The starting design was a 119-residue nanobody directed against a bacterial virulence factor domain-containing protein.

Target sequence: MAEYKILYWKDIPAQIKVFEGRRPISYPLPTIFQEEIDRIAMEQGILDSNKYLEYWHWTERAERNGTAAEVINALVKEFEEKFPNL

Starting nanobody: QVQLVESGGGLVQAGGSLRLSCAASGSIFSILHSGWYRQAPGKQRELVATIMRYTPNGYADSVKGRFTISRDNAKNTVYLQMNSLKPEDTAVYYCRHVVRDGDGVKYYWGQGTQVTVSS

In silico complex, binder last:
Amino acid sequence: MAEYKILYWKDIPAQIKVFEGRRPISYPLPTIFQEEIDRIAMEQGILDSNKYLEYWHWTERAERNGTAAEVINALVKEFEEKFPNL
Amino acid sequence: QVQLVESGGGLVQAGGSLRLSCAASGSIFSILHSGWYRQAPGKQRELVATIMRYTPNGYADSVKGRFTISRDNAKNTVYLQMNSLKPEDTAVYYCRHVVRDGDGVKYYWGQGTQVTVSS
Repeated sequence: MAEYKILYWKDIPAQIKVFEGRRPISYPLPTIFQEEIDRIAMEQGILDSNKYLEYWHWTERAERNGTAAEVINALVKEFEEKFPNL
Repeated sequence: QVQLVESGGGLVQAGGSLRLSCAASGSIFSILHSGWYRQAPGKQRELVATIMRYTPNGYADSVKGRFTISRDNAKNTVYLQMNSLKPEDTAVYYCRHVVRDGDGVKYYWGQGTQVTVSS
């Protein structure tokens, strides 16, 4: 059983943090997700750093069965399915 | 802990050029967003130029064609090339980085560097 939280910019995921054992694991998602964040920020004129920063947020912690690696792999697959045009 | 160090400011005659540097030290995954801002006496701080990883650079109308923002990710450094400087460009210039690390997204301001353009 591992706890995790997701870092989003608006509704686009960027990073996973998993809490298992003594040391948490931070996993940046594939760069295509940051590419999408940058595209939307440009499209919506969100160029000033204060505005850009307002949209970054962590979810509440959630739980999932598996090791940290298994949880990360499952989450990445789910995000790639949710954002298939990336 | 990340620290930003600006350099390259100074006194220059109108029509001249300066190149500002903003070096970041410390442990970061990546720089997501960088900007140069300036503040002249009695004025609000204003955005001059911005750079993200995956989009074209942005510029204030007053500096388009004269200033160029760039970055060197290997050195964690962002630059502002300022050409054809005018007295109205006189200000303290600040860099800002938005960075991502294992704990999420954080931001840092530099201390500022004075640019003075004489006629």

Numbering runs sequentially along each chain rather than by an antibody scheme, and residues are the binder's unless marked as the target's. CDR1 lay against target P28, Q34 and Y52, while CDR2 followed the helix bearing target D38 and M42. Framework Y37 and CDR3 residue R96 hydrogen-bonded to target S49, and the tip of CDR3 reached the strands carrying target Q15, K17 and S26. All structures and binding effects here were computed, not measured, and may be mistaken.

The first variant, L32→M, T50→P, P56→V and G104→R, was predicted to bind far more loosely than the starting design. M32 lost the leucine's packing on target W56, V56 only grazed target M42, and R104 found no steady partner. Nearby, R96 lost its hydrogen bond to target S49. The starting design was retained.

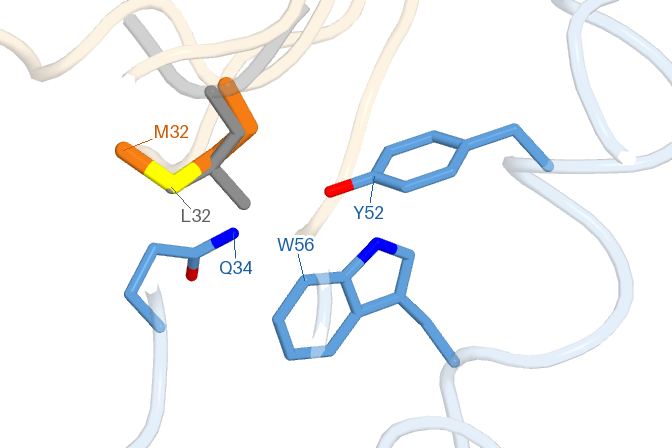
L32→M beside target Q34, Y52 and W56, with the old side chain in gray, the new in orange and target residues in blue. Each close-up shows one of several predicted models, with close polar atoms joined by dashes; the text goes by what most predictions agree on, which may be fewer bonds.

With H33→L, M52→L, R53→Y and R100→L, predicted binding came out stronger. L33 gave up a hydrogen bond to the backbone of target L47 but still packed on target S49 and Y52. L52 added contact with target M42, and Y53 with target Q34, while L100 surrendered the arginine's hydrogen bonds. Nonpolar packing may have been worth more than the lost bonds, since polar groups must shed water to pair up. All four substitutions were carried forward.

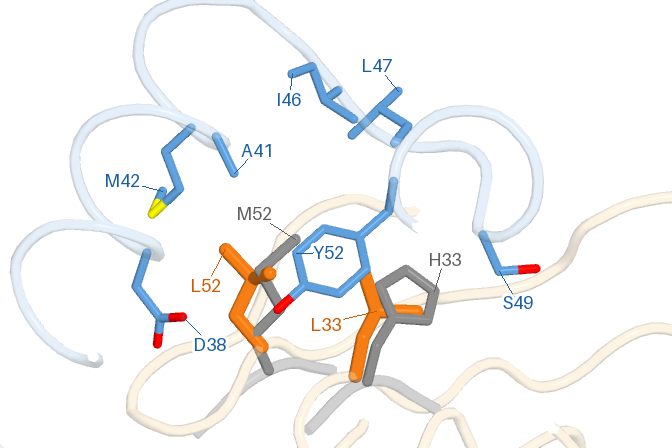
M52→L and H33→L with target D38, M42, L47, S49 and Y52.

Adding S30→R, Y54→A, P56→S and G102→S raised predicted affinity. Where serine had made no steady contact, R30 packed on target T31 and bonded to the backbone of target L29. A54 shed the tyrosine's side-chain contacts but kept its backbone bond to target D38, and S56 settled against target M42. S102 made the same backbone bonds as glycine, to target Q15, K17 and S26, perhaps from a less flexible loop. This variant became the best design so far.

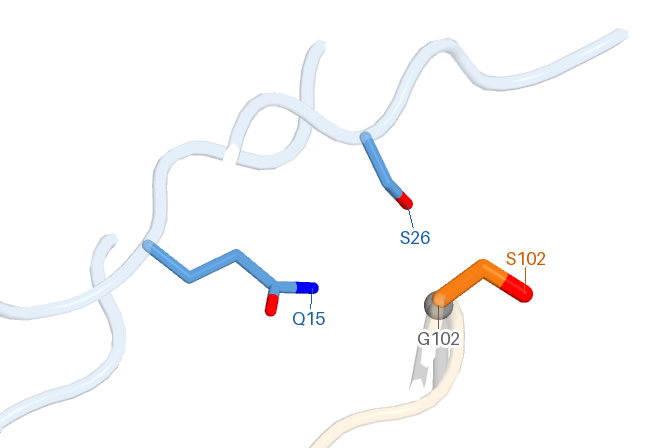
G102→S with target Q15 and S26.

For G58→N, L100→R, S102→D and Y107→I, the prediction was that binding deteriorated. The new side chains did not explain this: N58 packed on target L47, R100 bonded to target A14 and Q15, D102 kept the backbone bonds, and I107 added contact with target S49. The loss of R30's hold on target L29 and T31 may have mattered more. The set was discarded.

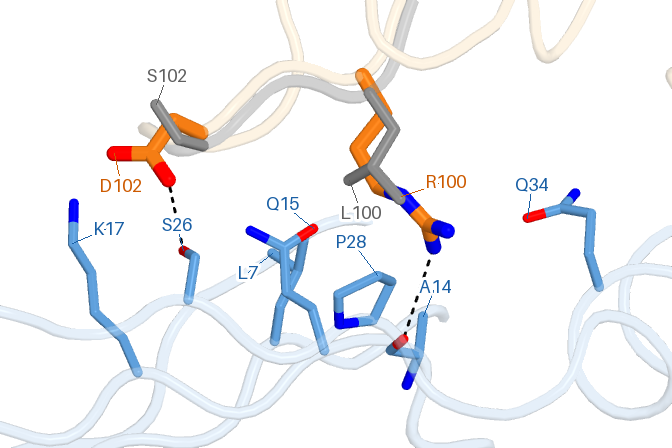
S102→D and L100→R among target L7, A14, Q15, K17 and S26.

R30→Q, L33→I, R96→L and L100→G made for a much worse binder in the model and were dropped. Q30 merely brushed target T31, I33 no longer packed on target S49, and G100 had no steady contact. Leucine has no side-chain donor, so L96 could not replace the arginine's hydrogen bonds to target S49 and N50.

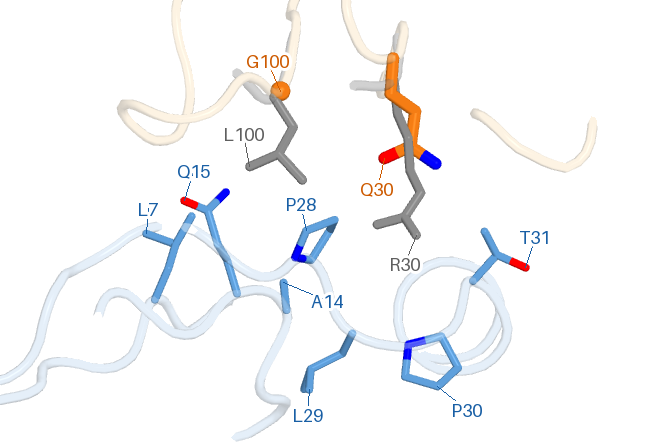
R30→Q and L100→G near target L7, Q15, L29 and T31.

The variant L33→S, G104→M, V105→W and Y107→L was also expected to bind much less tightly. The larger M104 and W105 gained packing on target L7, L53 and W56. However, the short S33 scarcely reached target Y52, L107 drew back from target L53, and Y37 lost its bonds to target S49. Added bulk in CDR3 apparently could not offset these losses, and none of it was kept.

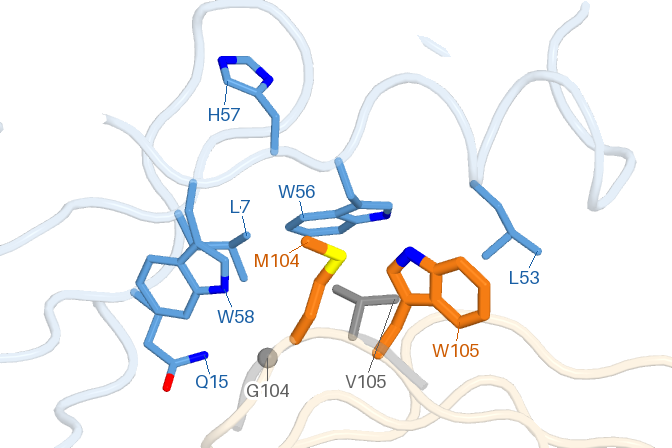
G104→M and V105→W with target L7, L53 and W56.

With Y53→P, N57→Q, L100→G and S102→G, modelled binding came out far weaker than for the best design so far. Proline has no backbone NH, and P53 lost the backbone bond to target D38 along with packing on target T31. G102 held only target K17, suggesting that two added glycines had loosened CDR3. Q57 remained as peripheral as the asparagine. The variant was set aside.

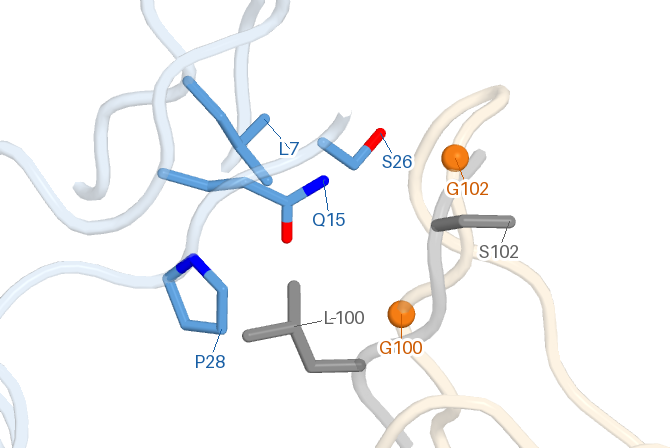
S102→G and L100→G near target L7, Q15, S26 and P28.

R30→V, L32→F, Y53→R and R96→T sharply reduced predicted affinity and were rejected. F32 reached further, to target I37, but V30 traded the arginine's contacts for packing on target Q34. R53 made only glancing contact with target Q34 and D38, despite a charge complementary to the aspartate. T96 lost the hydrogen bonds to target S49 and N50.

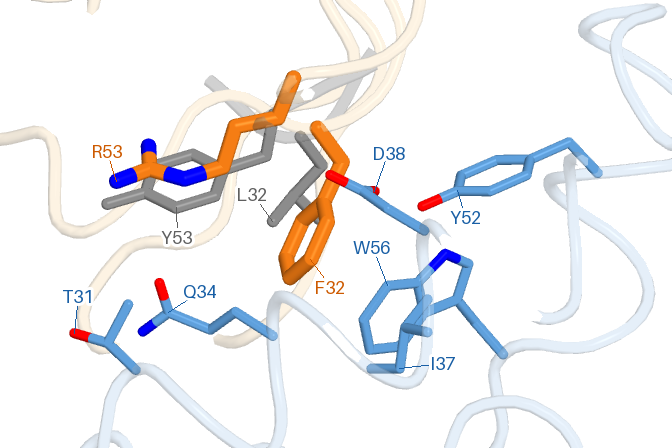
L32→F and Y53→R with target Q34, I37, D38 and Y52.

After Y53→L, L100→I, D103→L and G104→D, computed binding fell steeply. L53 kept the backbone bond to target D38 but lost target T31, and the uncharged L103 replaced a salt bridge to target K17 with a backbone bond. These losses may have outweighed I100's packing on target L7 and Q15 and D104's new bond to target W58. The best design so far stood.

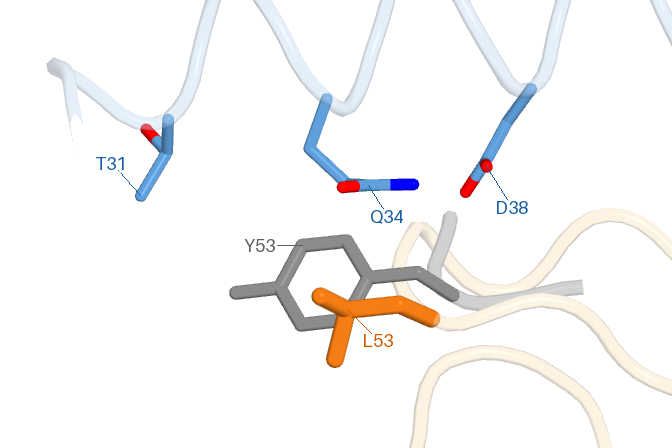
Y53→L beside target T31, Q34 and D38.

F29→A, R30→Y, T50→V and L52→V made for a worse predicted binder and were not retained. A29 left target S26 and P28, and Y30 made no steady contact. V50, shaped like threonine but lacking its hydroxyl, still packed on target L47 without bonding to its backbone. The shorter V52 kept target D38 but no longer reached target M42 or L47.

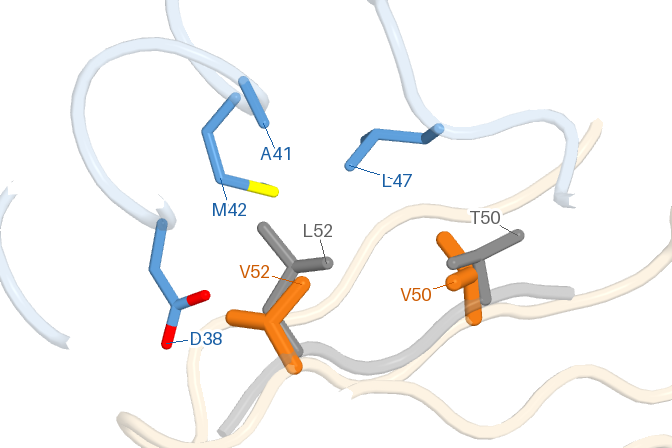
L52→V and T50→V with target D38, M42 and L47.

The variant R30→K, A54→P, G58→A and Y107→D was predicted to bind more loosely. K30 preserved the positive charge but not the bond to target L29, hinting that arginine's shape mattered. P54 packed on target Q34, E35 and D38, yet positions 53 and 54 both lost their backbone bonds to the aspartate, which bonded to T55 instead. A58 touched target L47, and D107 stayed on target L53. Nothing was carried forward.

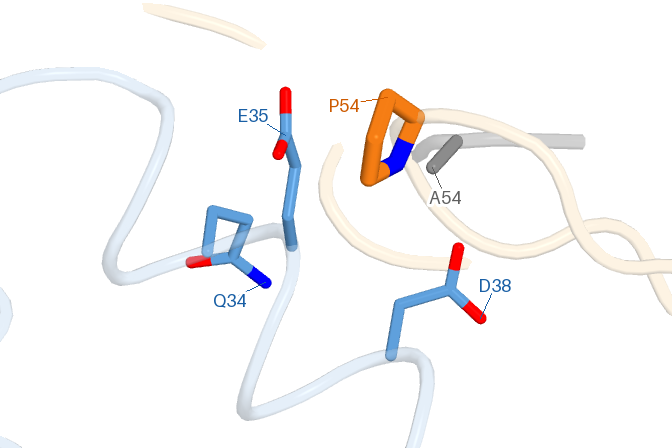
A54→P against target Q34, E35 and D38.

With L33→D, L52→M, A54→F and D101→S, predicted binding came out weaker, so these too were dropped. D33 exchanged packing on target S49 and Y52 for a bond to the serine, while Y37 lost its own bonds there. Placing a charge in this partly nonpolar pocket was plausibly costly. M52 traded target M42 and L47 for target Y52, F54 added packing along the helix, and S101 kept the backbone bond to target Q15.

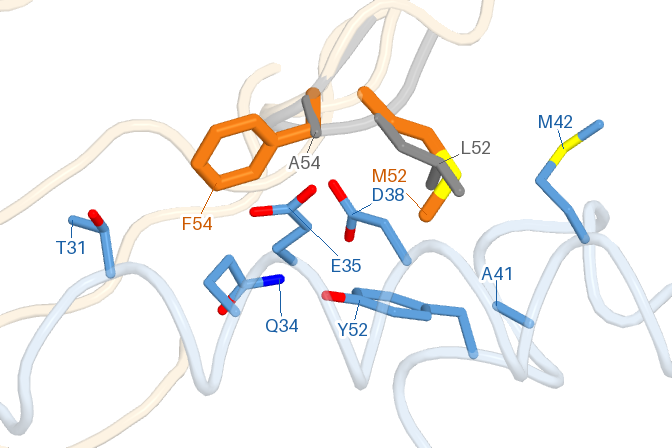
L52→M and A54→F with target Q34, E35, D38, M42 and Y52.

R30→L, T50→D, Y53→F and V105→R severely compromised modelled affinity. F53 preserved the tyrosine's contacts and R105 added packing on target L53, so the trouble more likely lay elsewhere. L30 lost target L29 and T31, D50 disengaged from target L47, and Y37 again lost target S49. The variant was discarded.

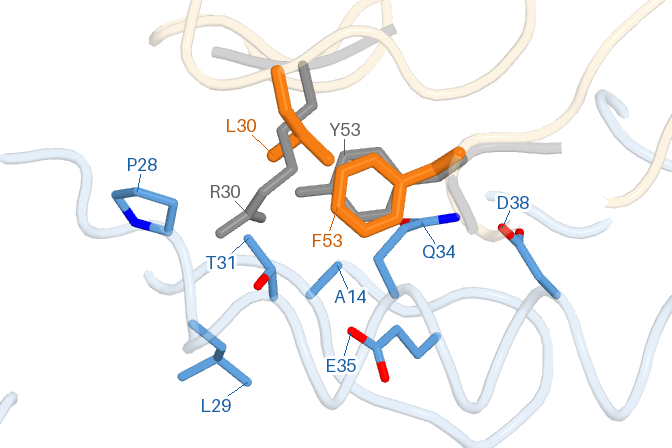
Y53→F and R30→L near target L29, T31, Q34, E35 and D38.

For R30→N, L33→K, S102→G and V105→S, the computed result was a large deterioration in binding. K33 bonded to target L47 and S49, but T50 and Y37 lost their bonds to the backbone of those same residues, as though displaced. N30 hardly touched target T31 and G102 lost target Q15, although S105 still met target W56. The set was not adopted.

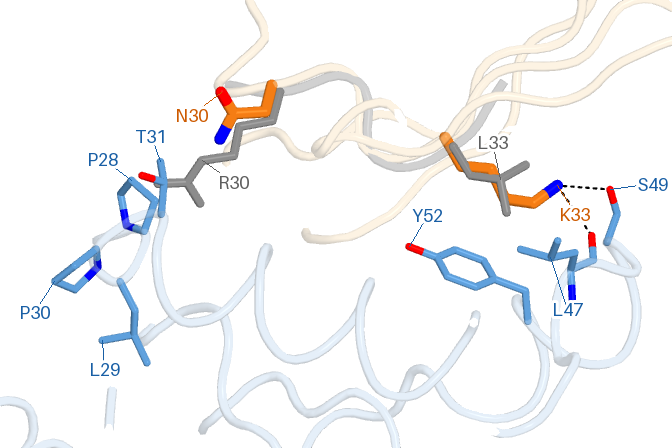
L33→K and R30→N with target L29, T31, L47, S49 and Y52.

V98→L, D101→I, K106→I and Y107→D gave an essentially unchanged binder in the prediction. L98 stayed on target Y52 while swapping target L53 for target S49. I101 kept the backbone bond to target Q15, which needs no particular side chain, and position 106 remained out of contact. D107 left target L53, but V105 picked it up. Y37, T50 and R96 each lost a hydrogen bond, so those bonds were apparently not all indispensable. The best design so far was retained.

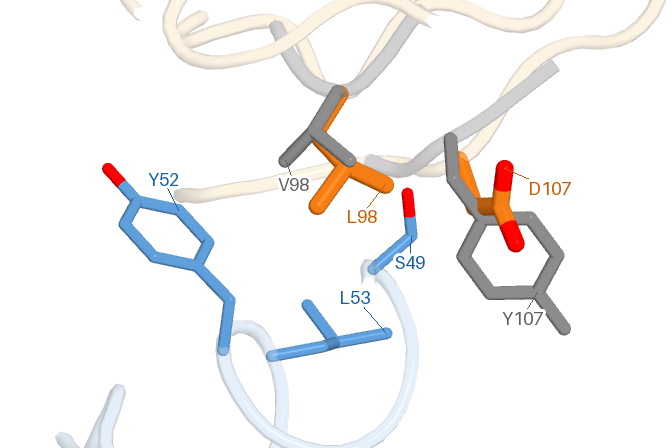
V98→L and Y107→D beside target S49, Y52 and L53.

The variant R96→S, V98→A, D101→N and Y107→H was predicted to bind on a par with the best design so far and did not replace it. Unlike leucine or threonine at that position, S96 maintained a hydrogen bond to target S49, though it lost target N50. A98 still packed on target Y52, N101 kept the backbone bond to target Q15, and H107 covered target S49 and L53. A polar contact from position 96 may therefore have mattered more than the charge.

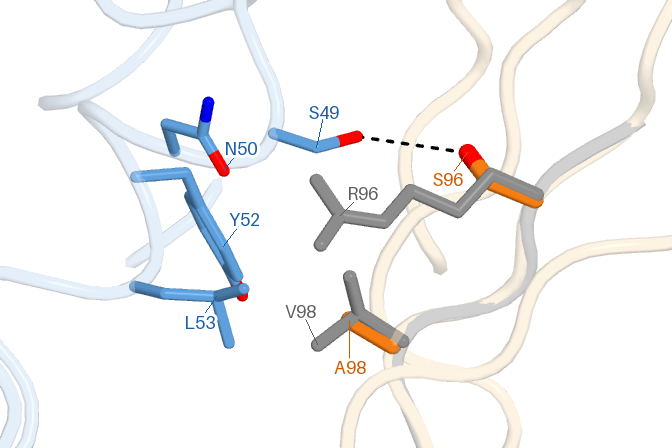
R96→S and V98→A with target S49, N50, Y52 and L53.

With L32→P, R96→Y, S102→Y and G104→Y, predicted binding came out far weaker. P32 kept the leucine's partners, but Y96 packed on target S49 without bonding to it or to target N50. Y102 lost the backbone bonds to target Q15 and K17, and Y104 found no steady contact, suggesting that the tip of CDR3 accommodated these rings poorly. The substitutions were rejected.

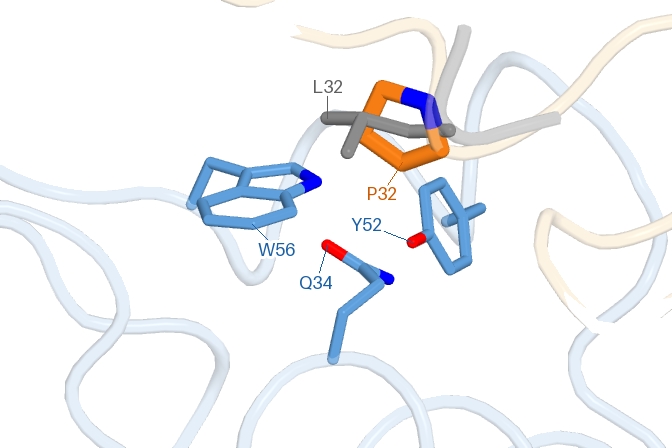
L32→P beside target Q34, Y52 and W56.

The best design overall was thus the third variant, carrying S30→R, H33→L, M52→L, R53→Y, Y54→A, P56→S, R100→L and G102→S. It was predicted to bind far better than the starting design, with a confidently modelled interface.

Final nanobody: QVQLVESGGGLVQAGGSLRLSCAASGSIFRILLSGWYRQAPGKQRELVATILYATSNGYADSVKGRFTISRDNAKNTVYLQMNSLKPEDTAVYYCRHVVLDSDGVKYYWGQGTQVTVSS

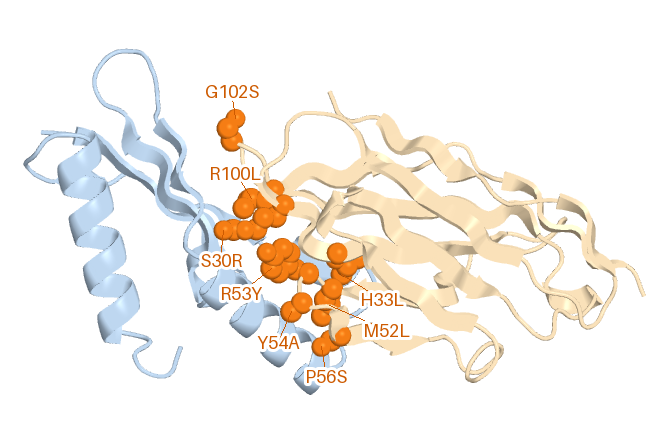
The whole final complex, with the target in pale blue, the binder in pale orange and side chains that differ from the start as orange spheres.

Because substitutions always came in groups, the preferences at single positions remain inferences. Across the target's helices, the predictions favored leucines at 32 and 33 against target Y52, and another at 52 spanning target D38, M42 and L47. They favored arginine at 30 to reach target L29 and T31, and an aromatic ring at 53 over target T31 and Q34, with the backbone of 53 and 54 free to bond to target D38. Around target L47, S49 and N50, they favored hydrogen bonding from Y37, T50 and either arginine or serine at 96.

Along the target's strands, the predictions favored F29 on target P28 and a CDR3 tip with leucine at 100, serine at 102 for backbone bonding, aspartate at 103 facing target K17, and glycine at 104. Positions 98, 101, 106 and 107 appeared more tolerant. The changes to avoid, on this computed evidence, were charged or very small residues at 33, proline at 53 or 54, loss of hydrogen bonding at 96, glycine at 100, and any side chain at 104, even one that brought new contacts.